# Nanobody edits against UPF0102 protein SAMN02910414_00656

Target, the bacterial UPF0102 protein SAMN02910414_00656: MKYNINKRNNKYNKRKVGQEREKQAAVFLEKNGYHIITFNYRNRIGEIDIIARDKESIVFVEVKYRSSARYGWPEEAVDYKKQKNIIAVANYFIMSNNLVDVPMRFDVVSILNNKIEHIQNAFGV

Starting nanobody, numbered sequentially along its chain: EVQLVESGGGVVQPGGSLRLSCAASGFTFDDYFMYWYRQAAGIERELIASIIAEGTAFYVDSVKGRFTISRDNSENTMYLQMNSLRAEDTGLYYCAAKDALSISPQGRFTPDYWGQGTLVTVSS

In silico complex, binder last:
């Protein structure tokens, strides 16, 4: 394990908690036949929570979470500015991996406590 | 209307160097990823190098260390410096552009615009 995280315990613990939310989404996706490529893919433009493969397609996933049913499900819509950032980061991912003519889509996984809703093709184009 | 115009192709001896240029117009150059592709006779067009707006470059293994892609956003121009040229580098070299902020209509990653190509011939 190359990234031995024995220093910044507090910061590492907060990242681990955030990663646990995304891991919950990833476990769901894996059960539905997806292969997880990476988590928290980030560059100067922005960040993508999960990148996965569904058969031939590269799937870019935004994870939304809410801990309380008081306000209903997390808002599934991704605002326009965030959509543009996610698209730009996705294009960077495709380019940096020298992928050519690959199918791609943008999904949302919405989590309310332990219940998950997966919205395929939530935005893009 | 969008235009990508390649130039700088020619005949060169093995081991020689050549510098290609791609002049772009009709779009906001800073919003676009830029690419060089090449096509040898009887072979499908292949990606060889790409560069994002801020200048980070990516290369396929066959050209790493010999080719350098660059861009000048103030002149809306992309370049390909080709060194240590070999016969296998012979082909038609295409400039291509992709809007970094959009997806192709079919939900596929493909360049939006292509140039007409400039011919590079490496022969003794």

All structures here are computer models, and every effect on binding is predicted from them rather than measured.

## Trial 1: Y35Q+I103H+G107A

Y35Q+I103H+G107A ranks worse than the start, which remains the working design. Originally, binder Tyr35 rests on target Met95, Ile103 meets target Ile87, Met104 and Phe106, and Gly107 pairs its backbone with target Met104. The variant has no reliable pose, but polar glutamine and histidine plausibly suit these hydrophobic partners poorly.

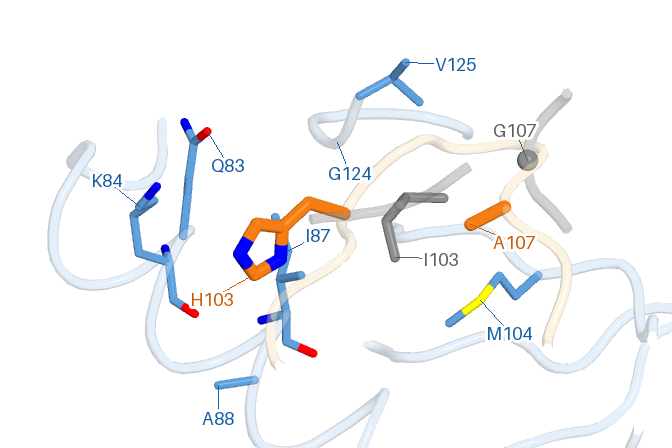
I103H and G107A overlaid on the earlier pose, with old side chains gray, new ones orange, and target residues, including Ile87 and Met104, blue. Throughout, dashed lines are the polar contacts of just the one model drawn; the text goes by what most predictions agree on, which may be fewer bonds.

## Trial 2: S50T+S104Y

The calculation disfavors S50T+S104Y. Binder Ser50 sits against target Met95, while Ser104 only grazes target Val125. Both replacements add bulk, so crowding is possible, though the variant's placement is too uncertain to tell.

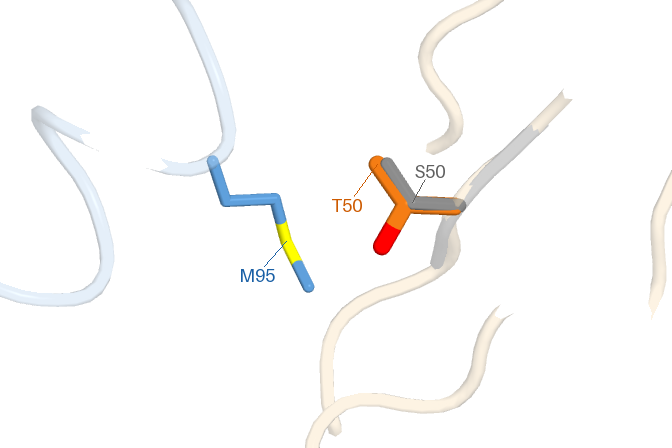
S50T beside target Met95, overlaid on the earlier pose.

## Trial 3: E54D+S104K+G107T

E54D+S104K+G107T comes out behind in the prediction. Binder Glu54 and Ser104 have only marginal contact with target Arg44 and Val125, respectively. Branched threonine might disturb the backbone hydrogen bond from binder Gly107 to target Met104, but no dependable pose confirms this.

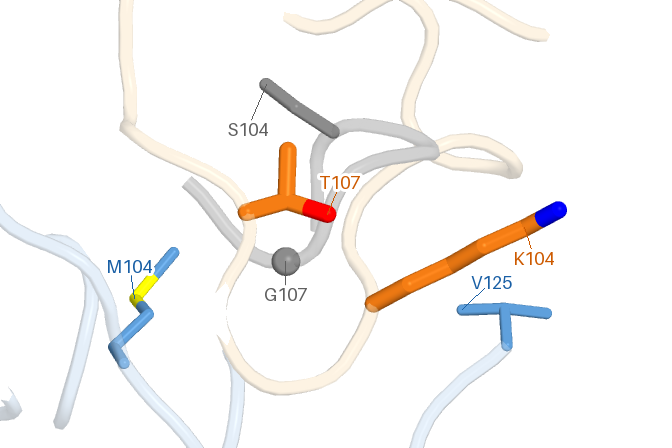
G107T and S104K with target Met104 and Val125.

## Trial 4: F58Y+I103F+S104I

With F58Y+I103F+S104I, the nanobody ranks worse. Binder Phe58, in CDR2, normally covers target Tyr92, Met95 and Ser96. In CDR3, a rigid ring may fit the hydrophobic patch around target Ile87 less well than Ile103 does, although the new contacts are unresolved and the edits cannot be separated.

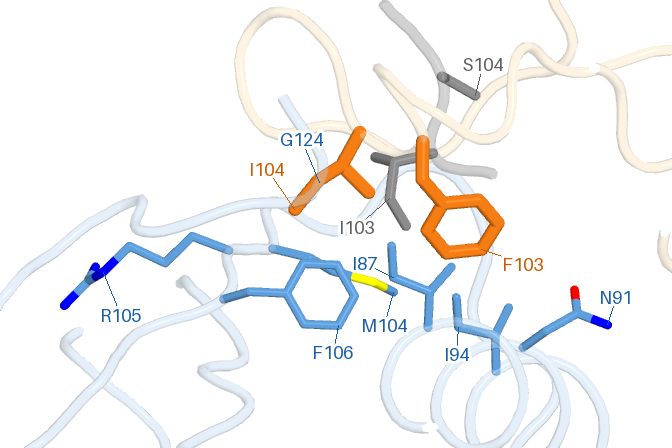
I103F and S104I near target Ile87, Met104 and Phe106.

## Trial 5: L101Y+F109Y

L101Y+F109Y ranks far better and becomes the working design. Where binder Leu101 simply leans on target Lys84, Tyr101 adds a backbone-mediated hydrogen bond to that residue and reaches target Ala88. The broader ring probably covers this surface more fully.

Binder Tyr109 keeps the phenylalanine's contacts, lying against target Asn91, Ile94 and Met104 and pairing its backbone with target Asp101 and Val102. This trial alone cannot divide the credit between the two CDR3 edits.

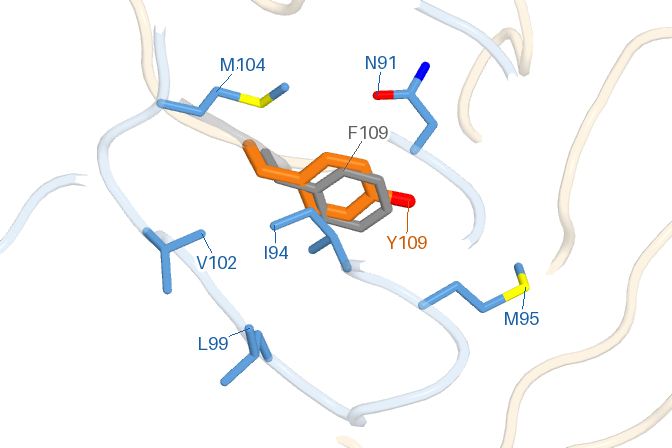
F109Y among target Asn91, Ile94, Val102 and Met104.

## Trial 6: D99T+R108V

D99T+R108V falls far behind the working design in the prediction. Binder Asp99 hardly reaches target Asn91, but Arg108 forms a salt bridge with target Asp101, hydrogen-bonds to its backbone and lies along target Pro103. Short, uncharged valine cannot supply those polar interactions. That is the likely cost, though the variant cannot be placed reliably.

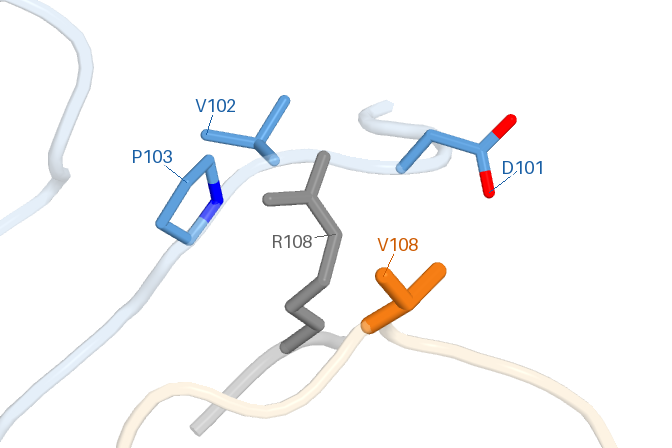
R108V beside target Asp101, Val102 and Pro103.

## Trial 7: A100R

A100R is favored by the calculation and joins the working design. Alanine and arginine at this CDR3 position make the same backbone hydrogen bond to target Asn91, so the contacts do not explain the gain.

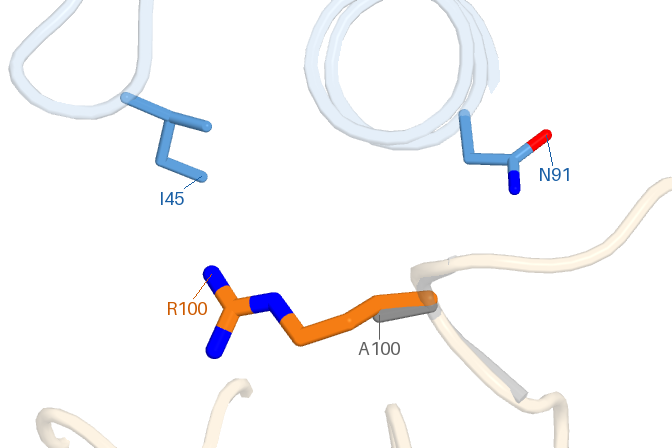
A100R with target Ile45 and Asn91.

## Trial 8: E54D+Y101G+Y109F

E54D+Y101G+Y109F ranks far worse. Binder Asp54 turns simple packing on target Arg44 into a salt bridge, and Phe109 retains the tyrosine's contacts. Binder Gly101 keeps the hydrogen bond to target Lys84 but has no side chain to cover Lys84 and Ala88. Losing both tyrosines seems to outweigh any benefit from the charge pair.

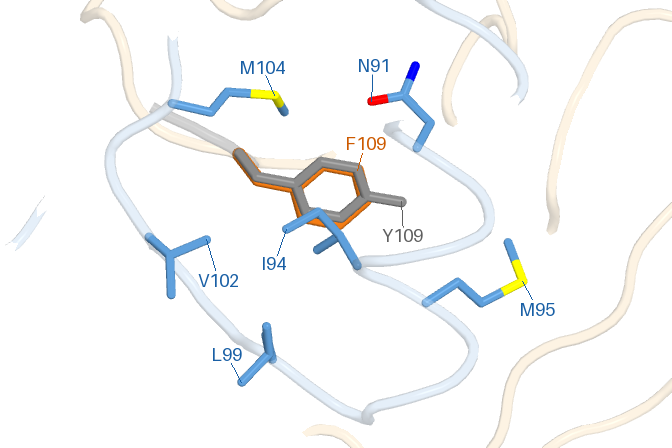
Y109F among target Asn91, Ile94, Val102 and Met104.

## Trial 9: I52L+Y101L

The calculation strongly disfavors I52L+Y101L. Beforehand, binder Ile52 touches target Tyr92 and Met95, and Tyr101 covers target Lys84 and Ala88. No trustworthy pose emerges afterward. Removing the ring is a plausible cause, but altered branching at binder position 52 may also matter.

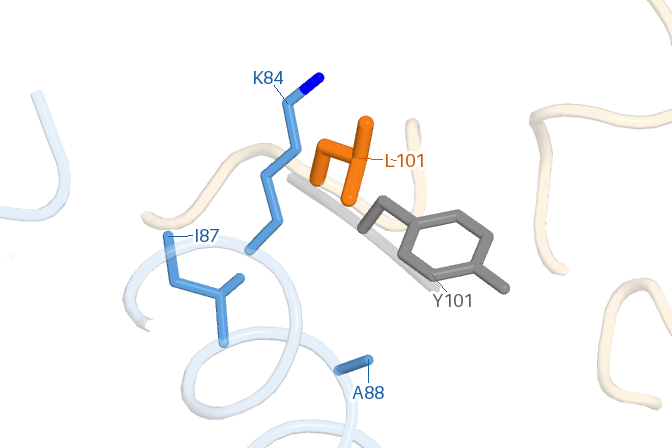
Y101L near target Lys84, Ile87 and Ala88.

## Trial 10: Y59G+S102Y

Y59G+S102Y comes out far behind in the prediction. Binder Tyr59 has a backbone hydrogen bond to target Asn98, whereas Gly59 makes no lasting contact, perhaps because glycine loosens CDR2. Binder Tyr102 preserves the serine's backbone bond to target Asn91, while neighboring Ile103 shifts from target Gly124 to Met104. Either edit could be responsible.

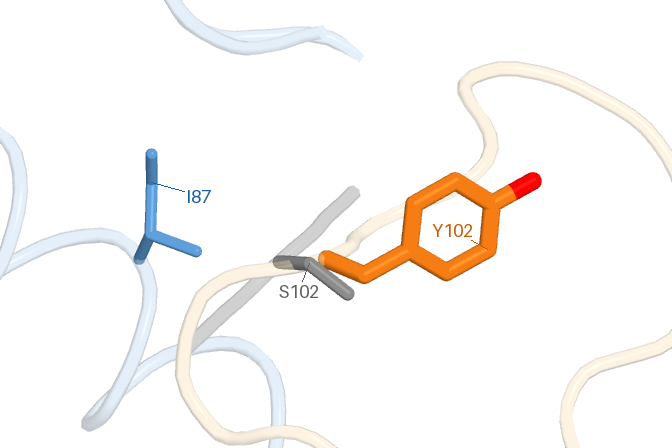
S102Y beside target Ile87.

## Trial 11: Y109F

On its own, Y109F ranks worse, which isolates a preference for tyrosine here. Binder Phe109 keeps the same packing and backbone bonds and even adds target Ala90, while binder Val60 gains target Asn98. The hydroxyl appears useful for a reason these contacts do not reveal.

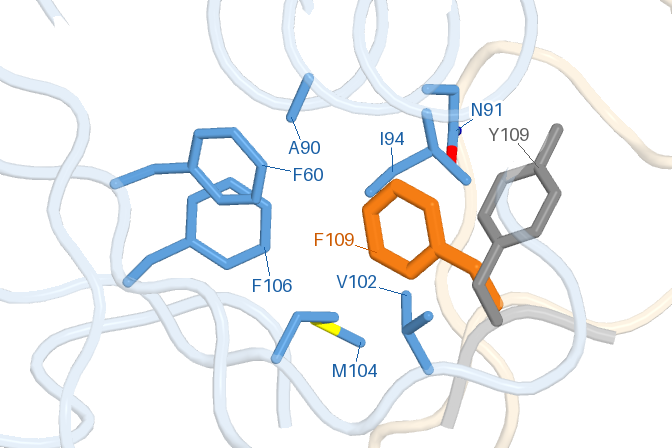
Y109F surrounded by target Ala90, Asn91, Ile94 and Met104.

## Trial 12: Y101F

Y101F is disfavored by the calculation, so the working design keeps both tyrosines. Binder Phe101 still covers target Lys84 and Ala88 and retains the backbone hydrogen bond. The contacts leave the loss unexplained, though a polar ring tip may suit the surroundings of a lysine better.

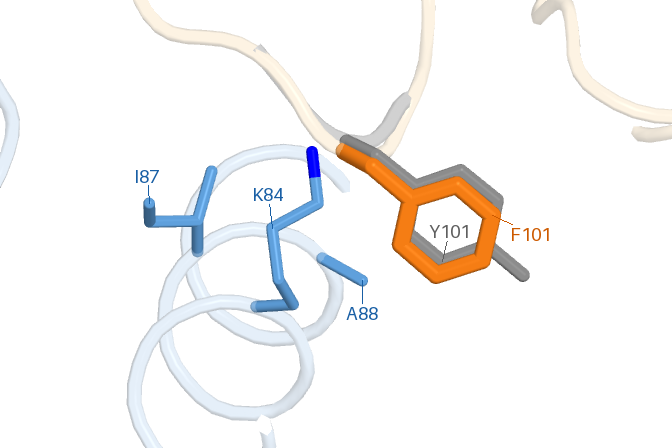
Y101F with target Lys84, Ile87 and Ala88.

## Trial 13: I52N

I52N ranks about level with the working design and is not adopted. Binder Asn52 stays against target Met95 but gives up the isoleucine's contact with target Tyr92. This CDR2 position apparently does not require a hydrophobic side chain.

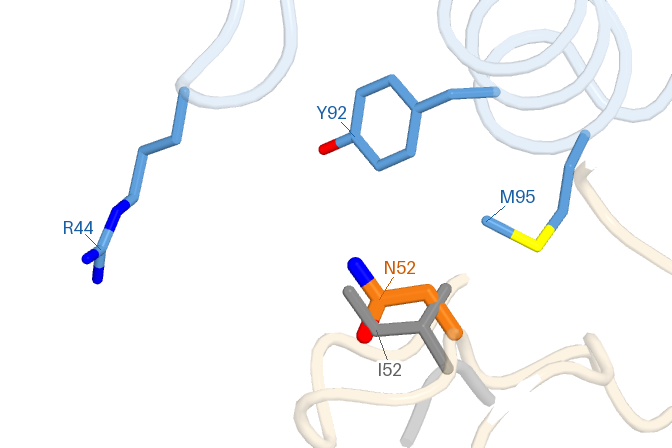
I52N near target Arg44, Tyr92 and Met95.

## Trial 14: F58V+G107N+R108Q

The prediction puts F58V+G107N+R108Q far behind. Binder Val58 keeps target Ser96 but loses Tyr92 and Met95. Binder Asn107 touches target Met104 and bonds to its backbone, replacing the glycine's backbone pairing, while neutral Gln108 loses the salt bridge and only brushes target Asp101.

The nanobody also gains contacts at target Arg44 and Ile45 and loses them at Asn98 and Val100. This suggests that the interface shifts when several anchors change together.

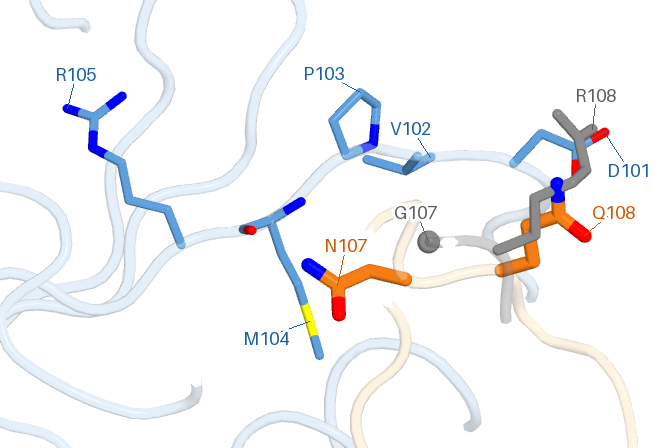
G107N and R108Q along target Asp101, Pro103 and Met104, with the old binder overlaid on the new pose.

## Trial 15: I52N+F58Y+R100A

I52N+F58Y+R100A comes out ahead in the prediction, and all three edits enter the working design. Binder Asn52 holds both target Tyr92 and Met95, and Ala100 keeps the backbone bond to target Asn91. Binder Tyr58 stays on target Met95 and Ser96 but leaves Tyr92, which now packs and hydrogen-bonds with binder Glu54.

That new polar contact may explain the gain. Since I52N alone is neutral and Arg100 earlier outranks alanine, F58Y or the combination is the likely source, but no variant isolates it.

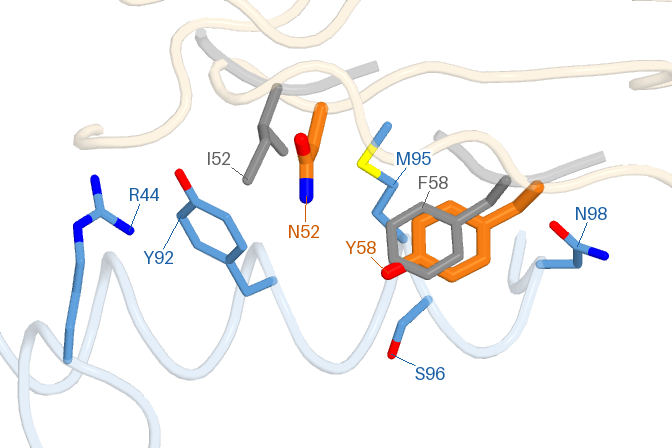
F58Y and I52N with target Arg44, Tyr92, Met95 and Ser96.

## Trial 16: F33I

F33I ranks far worse. In CDR1, binder Phe33 spans Asn91, Tyr92 and Met95 on the target helix. The variant has no convincing pose, and shorter, branched isoleucine probably cannot reproduce the ring's flat contact surface.

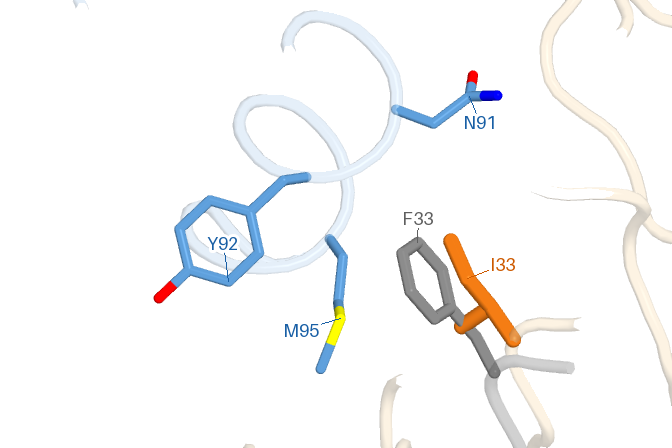
F33I facing target Asn91, Tyr92 and Met95.

## Trial 17: F33M

F33M is strongly disfavored by the calculation, so Phe33 stays. Binder Met33 reaches the same target residues, yet binder Asn52 loses target Met95, and Glu54 loses its packing and hydrogen bond with target Tyr92. The rigid ring may organize neighboring contacts in a way that flexible methionine cannot.

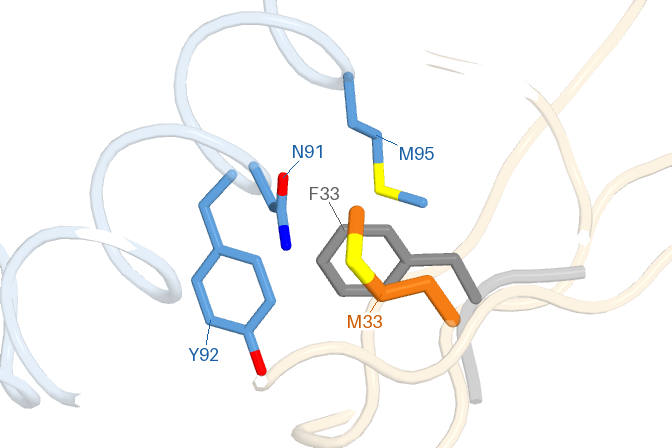
F33M beside target Asn91, Tyr92 and Met95.

## Final design: I52N+F58Y+L101Y+F109Y

The working design from trial 15 is the best overall. It ranks far better than the start, and its interface is modelled with confidence.

Final sequence: EVQLVESGGGVVQPGGSLRLSCAASGFTFDDYFMYWYRQAAGIERELIASINAEGTAYYVDSVKGRFTISRDNSENTMYLQMNSLRAEDTGLYYCAAKDAYSISPQGRYTPDYWGQGTLVTVSS

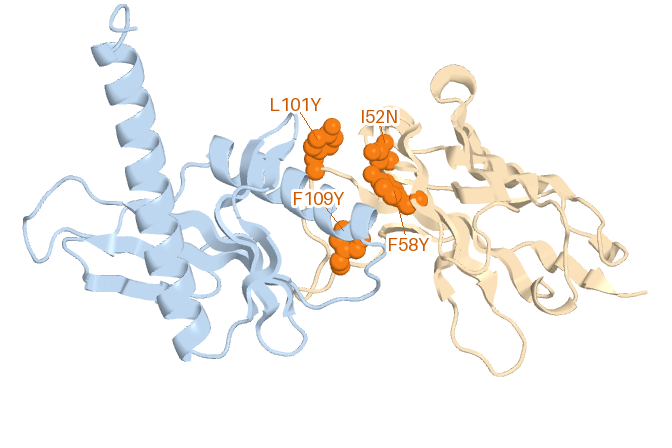
The whole final complex, with the target pale blue, the binder pale orange, and the side chains that differ from the start as orange spheres.

## What this target wants from a binder

Along the target helix, the predictions favor aromatic cover: binder Phe33 over target Asn91, Tyr92 and Met95, Tyr58 on target Met95 and Ser96, and Tyr101 on target Ala88. Polar residues fit alongside these rings, with binder Asn52 tolerated and Glu54 engaging target Arg44 and Tyr92.

In CDR3, the favored designs pair the backbones of Gly107 and Tyr109 with target Met104, Asp101 and Val102. They also keep positive Arg108 against target Asp101 and aliphatic Ile103 against target Ile87 and Phe106. Tyrosine outranks phenylalanine at both binder positions 101 and 109.

The clearest changes to avoid are removing either of those hydroxyls and replacing binder Phe33 with isoleucine or methionine. Replacing binder Ile103, Gly107 or Arg108, or shrinking its residues 58, 59 or 101, is also predicted to be unfavorable, though that evidence comes only from combined edits.